The target was a bacterial GTP-binding protein.

Target sequence: MVEYAFTKVLVFSDTRVGVKTFITRYCNAYPENYKPTLGVNIFTLDIKTRKGEKVSIYFWDVAETPIWDSLKPIYYQLADAAVILYDITNVESIARITERCLKIRESSGDIPLMLLGNKVDIEDKREVSKEQGIEIQNRHNISFFEEVSFNTGENVNDALEEFTRIIIDHYRLNRGE

Starting binder sequence: GLSKKEQKKLLKELKKAHRAAIKKSGGSIKKKVEADKDANKAYSEFIENVDDPEVREQGLEAAKKALNKINKNLKQ

Backbone model:
């Protein structure tokens, strides 16, 4: 039995490859489910906490295509949490993080955010330092930050487990628990 | 392509089908998220392929209404 269901966790990334790899390797979606419908693709992660609690997380990948612009406010509202992905080998991938954090706060309020710097397995091509990631985390009060590799799995499961716990704790606090 | 009149008729049929799909989607949160799949695909294809600006805007407004109703239901 599912004990928690978080039906809207937003995912933002400047690259489609990172999101596709995340979906393919860690979520309950097939590649065909990656095709957006009404400007959004929704995919699921079913995970257990260390206490055995069953959690379903519905990730929303909102398309950037302008035809869907008038629908975006609906997608950004009432989110349970959000994930912001960047690429540590590409400094341009952090350019929009401030804009995204502000939009999330405006649309959904003070929800948990996770920042993930992908491609930690390619250290020799690093352009974004870990200290820069921590600075972004502090600037935007991001609940959790980690560098990961979706290709190798480094830090991914630990990040998902920790973020799931943060979302549950936030949910309980909002219910007065 | 389709004439403006034909585009409006198709939009009316899509609204009816989508409303019916939402009505049948009771039950778990997972069922609610998944039940709109085919209707939402039809709306998506309609909006991407319709060339009359008025009809496209009407399609987007219909989609907004349906999505707002789903948001309200998911919040509960």
């Amino acid at each position: 039995m599912v004990e928690y269901a978080f039906t809207k966790v937003l995912v933002f990334s400047d690259t489609r490859v990172g999101v596709k790899t995340f979906i393919t390797r860690y979520c309950n979606a097939y590649p065909e489910n990656y095709k957006p419908t009404l400007g959004v693709n929704i995919f699921t992660l079913d995970i257990k906490t260390r206490k055995g609690e069953k959690v379903s997380i519905y990730f929303w990948d909102v398309a950037e295509t302008p035809i869907w612009d008038s629908l975006k406010p609906i997608y950004y509202q009432l989110a349970d949490a959000a994930v912001i992905l960047y690429d540590i080998t590409n400094v341009e991938s952090i350019a929009r993080i401030t804009e995204r954090c502000l939009k999330i706060r405006e649309s959904s309020g003070d929800i948990p955010l996770m920042l993930l710097g992908n491609k930690v397995d390619i250290e020799d091509k690093r352009e974004v330092s870990k200290e820069q990631g921590i600075e972004i985390q502090n600037r935007h009060n991001i609940s959790f930050f980690e560098e990961v590799s979706f290709n190798t799995g480094e830090n991914v499961n630990d990040a998902l487990e920790e973020f799931t716990r943060i979302i549950i704790d936030h949910y309980r606090l909002n219910r007065g628990e | 392509g389709l004439s403006k009149k034909e585009q409006k008729k198709l939009l009316k049929e899509l609204k009816k089908a989508h409303r019916a799909a939402i009505k049948k989607s009771g039950g778990s949160i997972k069922k609610k998220v998944e039940a709109d799949k085919d209707a939402n695909k039809a709306y998506s294809e309609f909006i991407e392929n319709v060339d009359d600006p008025e009809v496209r805007e009407q399609g987007l407004e219909a989609a907004k209404k349906a999505l707002n109703k789903i948001n309200k239901n998911l919040k509960q």

Nothing was measured in a laboratory: every structure and outcome described here was a computational prediction.

## Trial 1: Positions 48 and 64

The mutations p.Glu48Lys/p.Lys64Arg altered two binder helices. Glu48, in helix 2, had rested against target Trp68, and Lys64, in helix 3, against target Ser70, Leu71 and Ile74. The pair left a much weaker predicted binder. No reliable bound arrangement emerged, so the effects of the charge reversal and the bulkier arginine could not be separated.

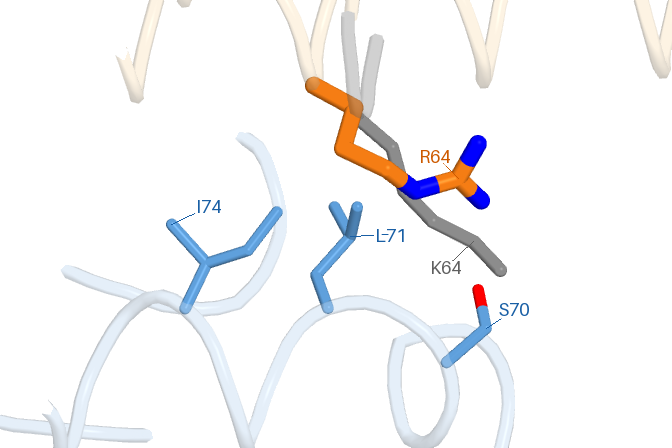
The p.Lys64Arg site near target Ser70, Leu71 and Ile74, with the old side chain gray, the new one orange and target residues blue. Dashes in these pictures mark polar contacts in a single prediction; only those that persist from model to model count as bonds in the text.

## Trial 2: Positions 48 and 68

With the starting design still the baseline, p.Glu48Arg/p.Asn68Ser changed the binder residues touching target Trp68 and Ile74, respectively. Introducing them sharply lowered predicted binding, and the binder's placement was again uncertain. Both trials had made position 48 positive, suggesting that this charge was unwelcome, although neither tested it alone.

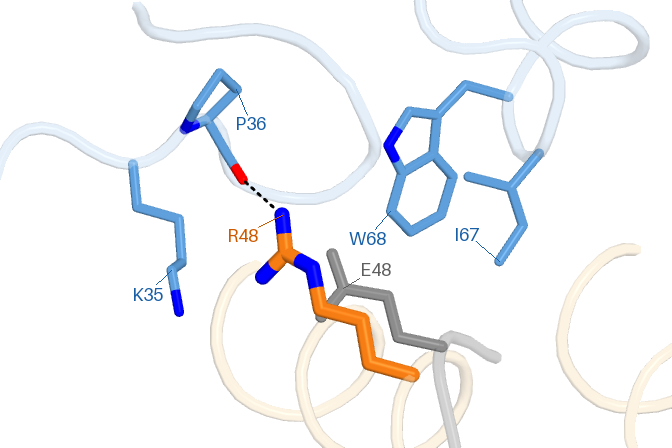
The p.Glu48Arg site with target Lys35, Pro36, Ile67 and Trp68.

## Trial 3: Positions 41, 60, 71 and 75

Next came p.Lys41Asn/p.Leu60Phe/p.Asn71Tyr/p.Lys75Asp. Binder Lys41 had grazed target Thr37, Leu60 had met target Trp68 and Leu71, and Lys75 had lain against target Leu78. Binder Asn71 had hydrogen-bonded to the target's Lys8 and Ile74 backbone. Under these mutations, the modelled interface became far weaker, with no dependable structure. Tyrosine could hardly have reproduced the compact amide's two hydrogen bonds, but any of the four changes might have contributed.

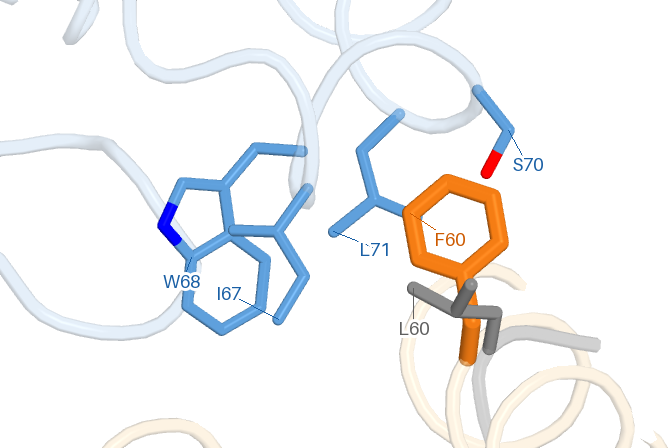
The p.Leu60Phe variant overlaid on the earlier pose, beside target Ile67, Trp68, Ser70 and Leu71.

## Trial 4: Positions 29 and 43

Both mutations in p.Ile29Pro/p.Tyr43Val lay in helix 2, where Ile29 had contacted target Thr7 and Tyr43 had only brushed target Leu38. They yielded a much stronger predicted binder, which became the baseline.

Pro29 lay against target Ala5, while Val43 still made little contact. The backbone of binder Lys30 gained a hydrogen bond to target Tyr58, and binder Leu67 reached target Leu38. Proline suits the start of a helix, and removing a large ring may have let the binder settle differently, but neither effect was isolated.

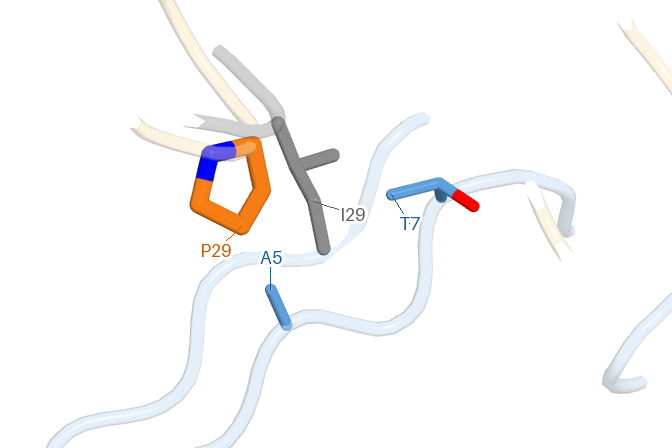
The p.Ile29Pro site with target Ala5 and Thr7.

## Trial 5: Positions 29, 37, 40 and 43

The set p.Pro29Ile/p.Lys37Gln/p.Asn40Ala/p.Val43Tyr reversed both previous mutations and added two. Binder Pro29 had touched target Ala5, Lys37 had skimmed target Thr37 and Ile42, and Asn40 and, faintly, Val43 had met target Leu38. Introducing the set greatly lowered predicted binding.

Ile29 and Gln37 found no lasting partners, and Ala40 and Tyr43 hardly reached the target. Binder Lys30 lost its hold on target Tyr58, as did binder Val33 on target Ile42. This end of helix 2 appeared to have loosened from the target's strands.

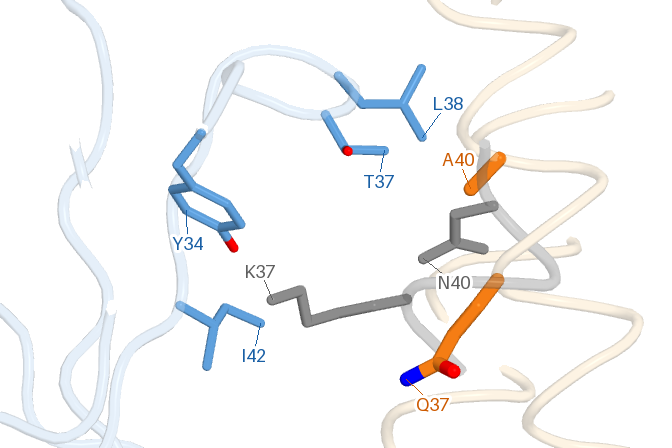
The p.Asn40Ala and p.Lys37Gln sites with target Tyr34, Thr37, Leu38 and Ile42.

## Trial 6: Position 40

Here p.Asn40Ala was tested alone, shortening the side chain that had rested on the target's Leu38 loop. The computed interface became much weaker.

Ala40 touched target Val40 instead, and three binder contacts gained in trial 4 disappeared: Pro29 with target Ala5, the Lys30 hydrogen bond, and Leu67 with target Leu38. In this baseline, asparagine apparently helped to position the whole binder.

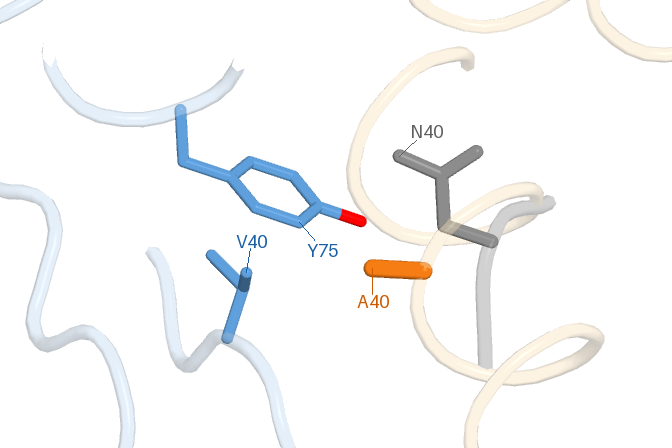
The p.Asn40Ala site near target Val40 and Tyr75, with the old binder overlaid on the new pose.

## Trial 7: Positions 30 and 75

The pair p.Lys30Met/p.Lys75Trp replaced two lysines with hydrophobic residues. Binder Lys30 had packed against target Tyr58 and bonded to it through the backbone, while Lys75 had touched target Leu78. The result was a far weaker predicted binder that could not be placed with confidence. Added hydrophobicity was not enough, perhaps because these sites favored flexible, charged side chains.

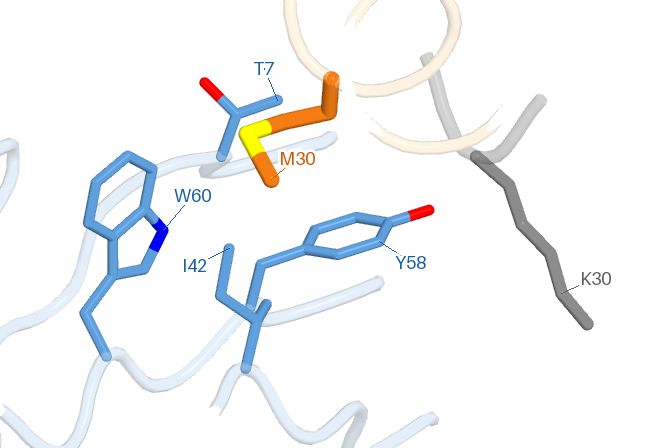
The p.Lys30Met variant overlaid on the earlier pose, beside target Thr7, Ile42, Tyr58 and Trp60.

## Trial 8: Position 36

The single mutation p.Asp36Ala removed a helix 2 carboxylate that had made no consistent contact with the target. Introducing it greatly raised predicted binding, and the variant became the baseline.

Ala36 packed against target Trp60. Binder Asn40 moved from target Leu38 to Val40 and hydrogen-bonded to target Tyr75, and binder Val43 reached target Trp68, although binder Lys30 lost its close contacts with target Tyr58. Burying a carboxylate is costly, so aspartate had probably kept the helix away from an aromatic surface that a methyl group could approach.

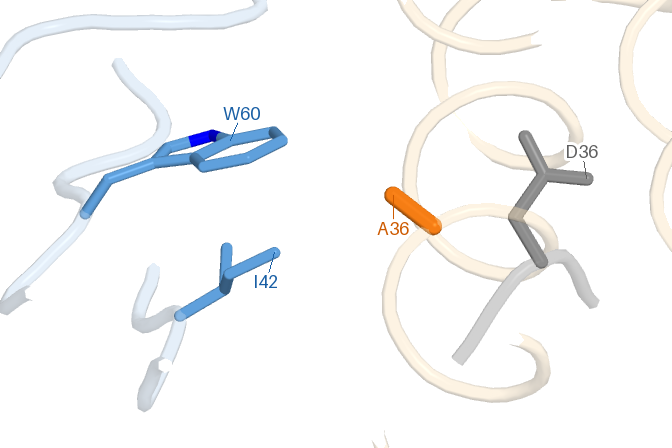
The p.Asp36Ala site with target Ile42 and Trp60.

## Trial 9: Positions 37, 47, 60 and 75

The next set was p.Lys37Ile/p.Ile47Tyr/p.Leu60Phe/p.Lys75Glu. Binder Lys37 had contacted target Ile42, Ile47 had met target Ile67 and Trp68, and Leu60 had grazed target Ser70 and Leu71. Binder Lys75 had touched target Leu78 and formed a salt bridge with target Asp80. Under these mutations, the predicted interface became weaker.

Ile37 added target Tyr30 and Tyr34 to its partners, and Phe60 packed on target Leu71. However, Tyr47 lost target Ile67, Glu75 lost the salt bridge, and several neighboring contacts shifted. Placing a negative charge near target Asp80 may have helped to outweigh the new packing.

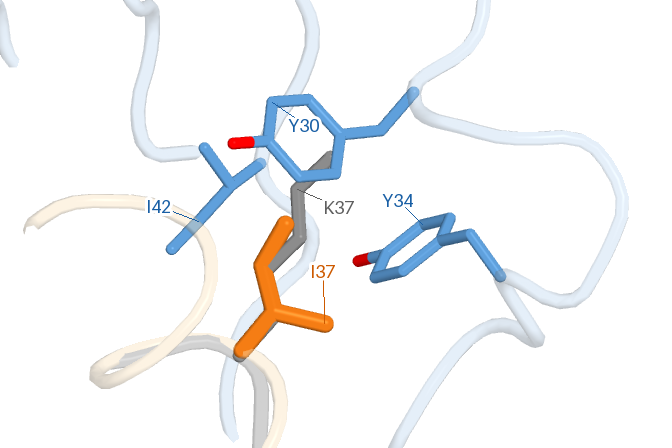
The p.Lys37Ile site with target Tyr30, Tyr34 and Ile42.

## Trial 10: Positions 18, 40, 44 and 63

In p.His18Asn/p.Asn40Ala/p.Ser44Ala/p.Ala63Gln, neither His18, in helix 1, nor Ala63, in helix 3, had held a regular target contact. Binder Asn40 had engaged target Val40 and Tyr75, and Ser44 had lain against target Leu38 and Trp68. The combination gave a stronger predicted binder and was adopted as the baseline.

Ala44 kept both partners, while Gln63 and binder Leu60 packed against target Leu71. Ala40 made only glancing contacts, Asn18 made no steady ones, and binder Asn71 lost a hydrogen bond to the target's Gln77 backbone. Better coverage of target Leu71 and alanine's preference for helices were plausible contributors. The contrast with trial 6 suggested that the effect of Ala40 depended on the surrounding sequence.

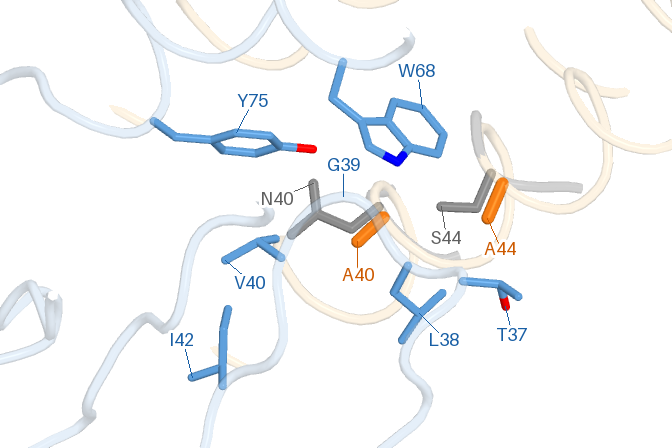
The p.Asn40Ala and p.Ser44Ala sites with target Leu38, Val40, Trp68, Tyr75 and neighbors.

## Trial 11: Positions 40 and 68

The pair p.Ala40Asn/p.Asn68Arg restored one asparagine and replaced another. Binder Ala40 had lightly touched target Leu38, Val40 and Tyr75, and Asn68 had rested on target Ile74. Introducing the pair lowered predicted binding.

Asn40 hydrogen-bonded to the target's Tyr75 and Val40 backbone, and Arg68 stayed on target Ile74. Binder Val33 and Leu67 gained contacts, but Ala44 lost target Leu38 and Leu67 lost target Leu71. The extra hydrogen bonds may not have repaid the disturbed packing, though arginine could also have been responsible.

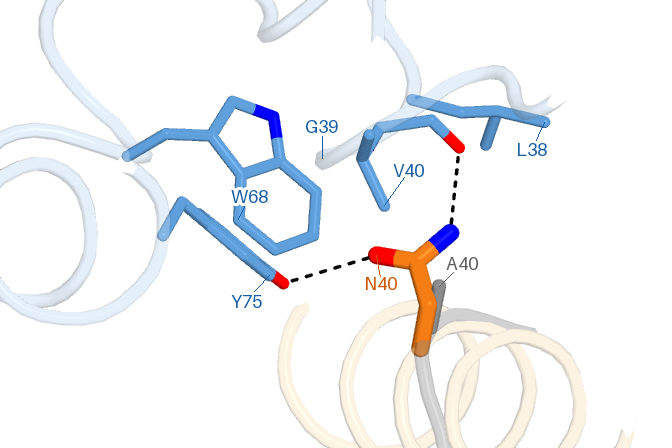
The p.Ala40Asn site with target Leu38, Gly39, Val40, Trp68 and Tyr75.

## Trial 12: Position 36

With p.Ala36Gln, a longer, polar side chain replaced the methyl group against target Trp60. The modelled interface became far weaker, and no trustworthy complex emerged. Since both aspartate and glutamine fared much worse than alanine, this site probably required a small, nonpolar residue.

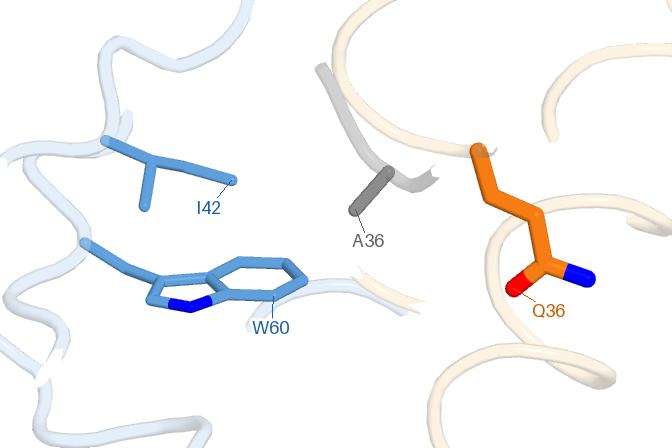
The p.Ala36Gln variant overlaid on the earlier pose, beside target Ile42 and Trp60.

## Trial 13: Positions 33, 63, 67 and 71

The set p.Val33Tyr/p.Gln63Ala/p.Leu67Met/p.Asn71Gln changed four contacting residues. Binder Val33 had met target Thr7 and Tyr58, Gln63 had touched target Leu71, and Leu67 had packed on target Leu71 and Tyr75. Binder Asn71 had bonded to target Lys8 and Ile74. The mutations left a much weaker predicted binder with no well-defined position. Crowding at 33 or a displaced amide at 71 were possible causes, neither tested separately.

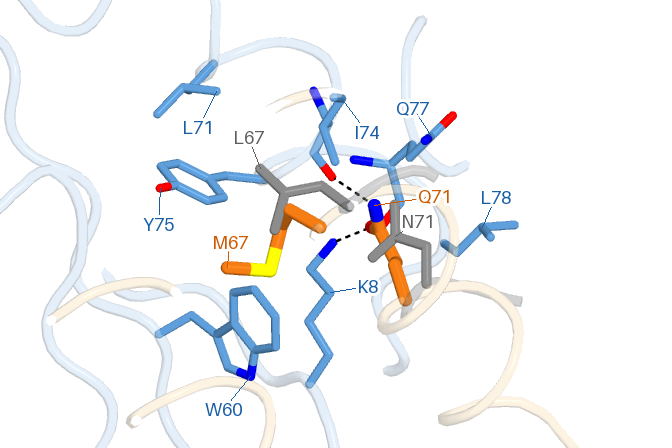
The p.Asn71Gln and p.Leu67Met sites with target Lys8, Leu71, Ile74, Tyr75 and neighbors.

## Trial 14: Positions 30, 41, 64 and 67

Before p.Lys30Gly/p.Lys41Arg/p.Lys64Ser/p.Leu67His, binder Lys30 and Lys41 had only brushed target Tyr58 and Leu38, respectively. Binder Lys64 had lain across target Ser70 and Ile74, and Leu67 against target Leu71 and Tyr75. Introducing the four steeply lowered predicted binding and left the complex unresolved. Serine and histidine probably covered the target's hydrophobic helix poorly, while glycine may have destabilized binder helix 2.

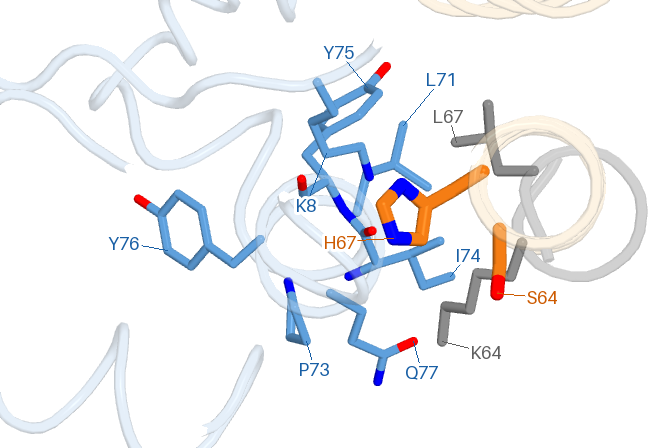
The p.Leu67His and p.Lys64Ser sites overlaid on the earlier pose, near target Leu71, Ile74 and Tyr75.

## Trial 15: Position 68

The mutation p.Asn68Tyr put a ring where the binder's asparagine had contacted target Ile74. Under it, the predicted interface became neither clearly stronger nor weaker, and the baseline was retained. Tyr68 only skimmed target Ile74, while binder Lys64 gained contact with target Leu71. The position seemed peripheral enough to accept a ring without benefiting from it.

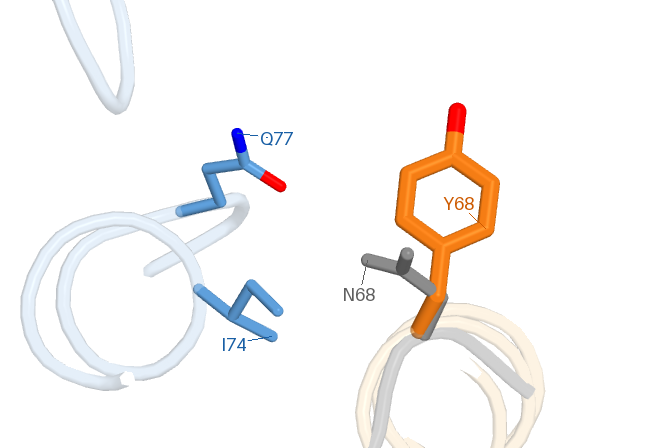
The p.Asn68Tyr site with target Ile74 and Gln77.

## What the target favored

The best design came from trial 10 and carried p.His18Asn/p.Ile29Pro/p.Asp36Ala/p.Asn40Ala/p.Tyr43Val/p.Ser44Ala/p.Ala63Gln. It was confidently modelled, with much stronger predicted binding than the starting design.

Final binder sequence: GLSKKEQKKLLKELKKANRAAIKKSGGSPKKKVEAAKDAAKAVAEFIENVDDPEVREQGLEAQKKALNKINKNLKQ

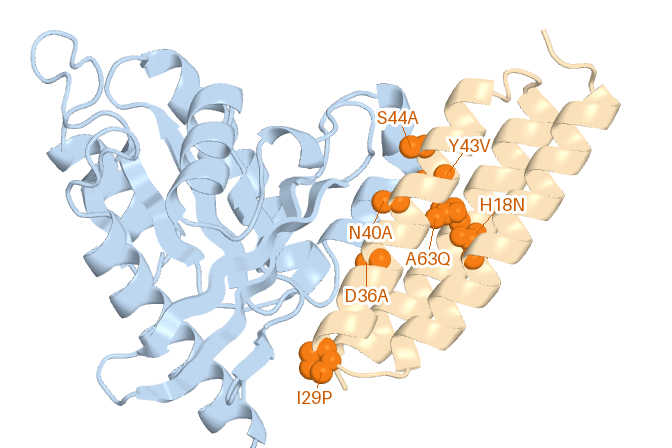
The final complex, with the target pale blue, the binder pale orange and side chains differing from the start as orange spheres.

The predictions favored compact, nonpolar residues along binder helix 2. The clearest case was Ala36 against target Trp60. Binder Pro29 and Val33 covered target Ala5, Thr7 and Tyr58, while Val43, Ala44 and Ile47 clustered around target Trp68. The preference at position 40 depended on context.

On helix 3, the favored design used aliphatic surfaces, from binder Leu60, Gln63, Lys64 and Leu67, to cover target Leu71, Ile74 and Tyr75, with binder Leu74 against target Thr7 and Trp60. Polar anchors came from binder Asn71, bonded to the target's Lys8 and Ile74 backbone, and binder Lys75, paired with target Asp80.

The predictions argued most directly against charged or longer polar residues at binder position 36. More tentatively, because the mutations came in groups, they disfavored a positive charge at 48, an acid at 75, aromatic rings at 33, 43, 47 or 60, and replacement of Leu67 or Asn71.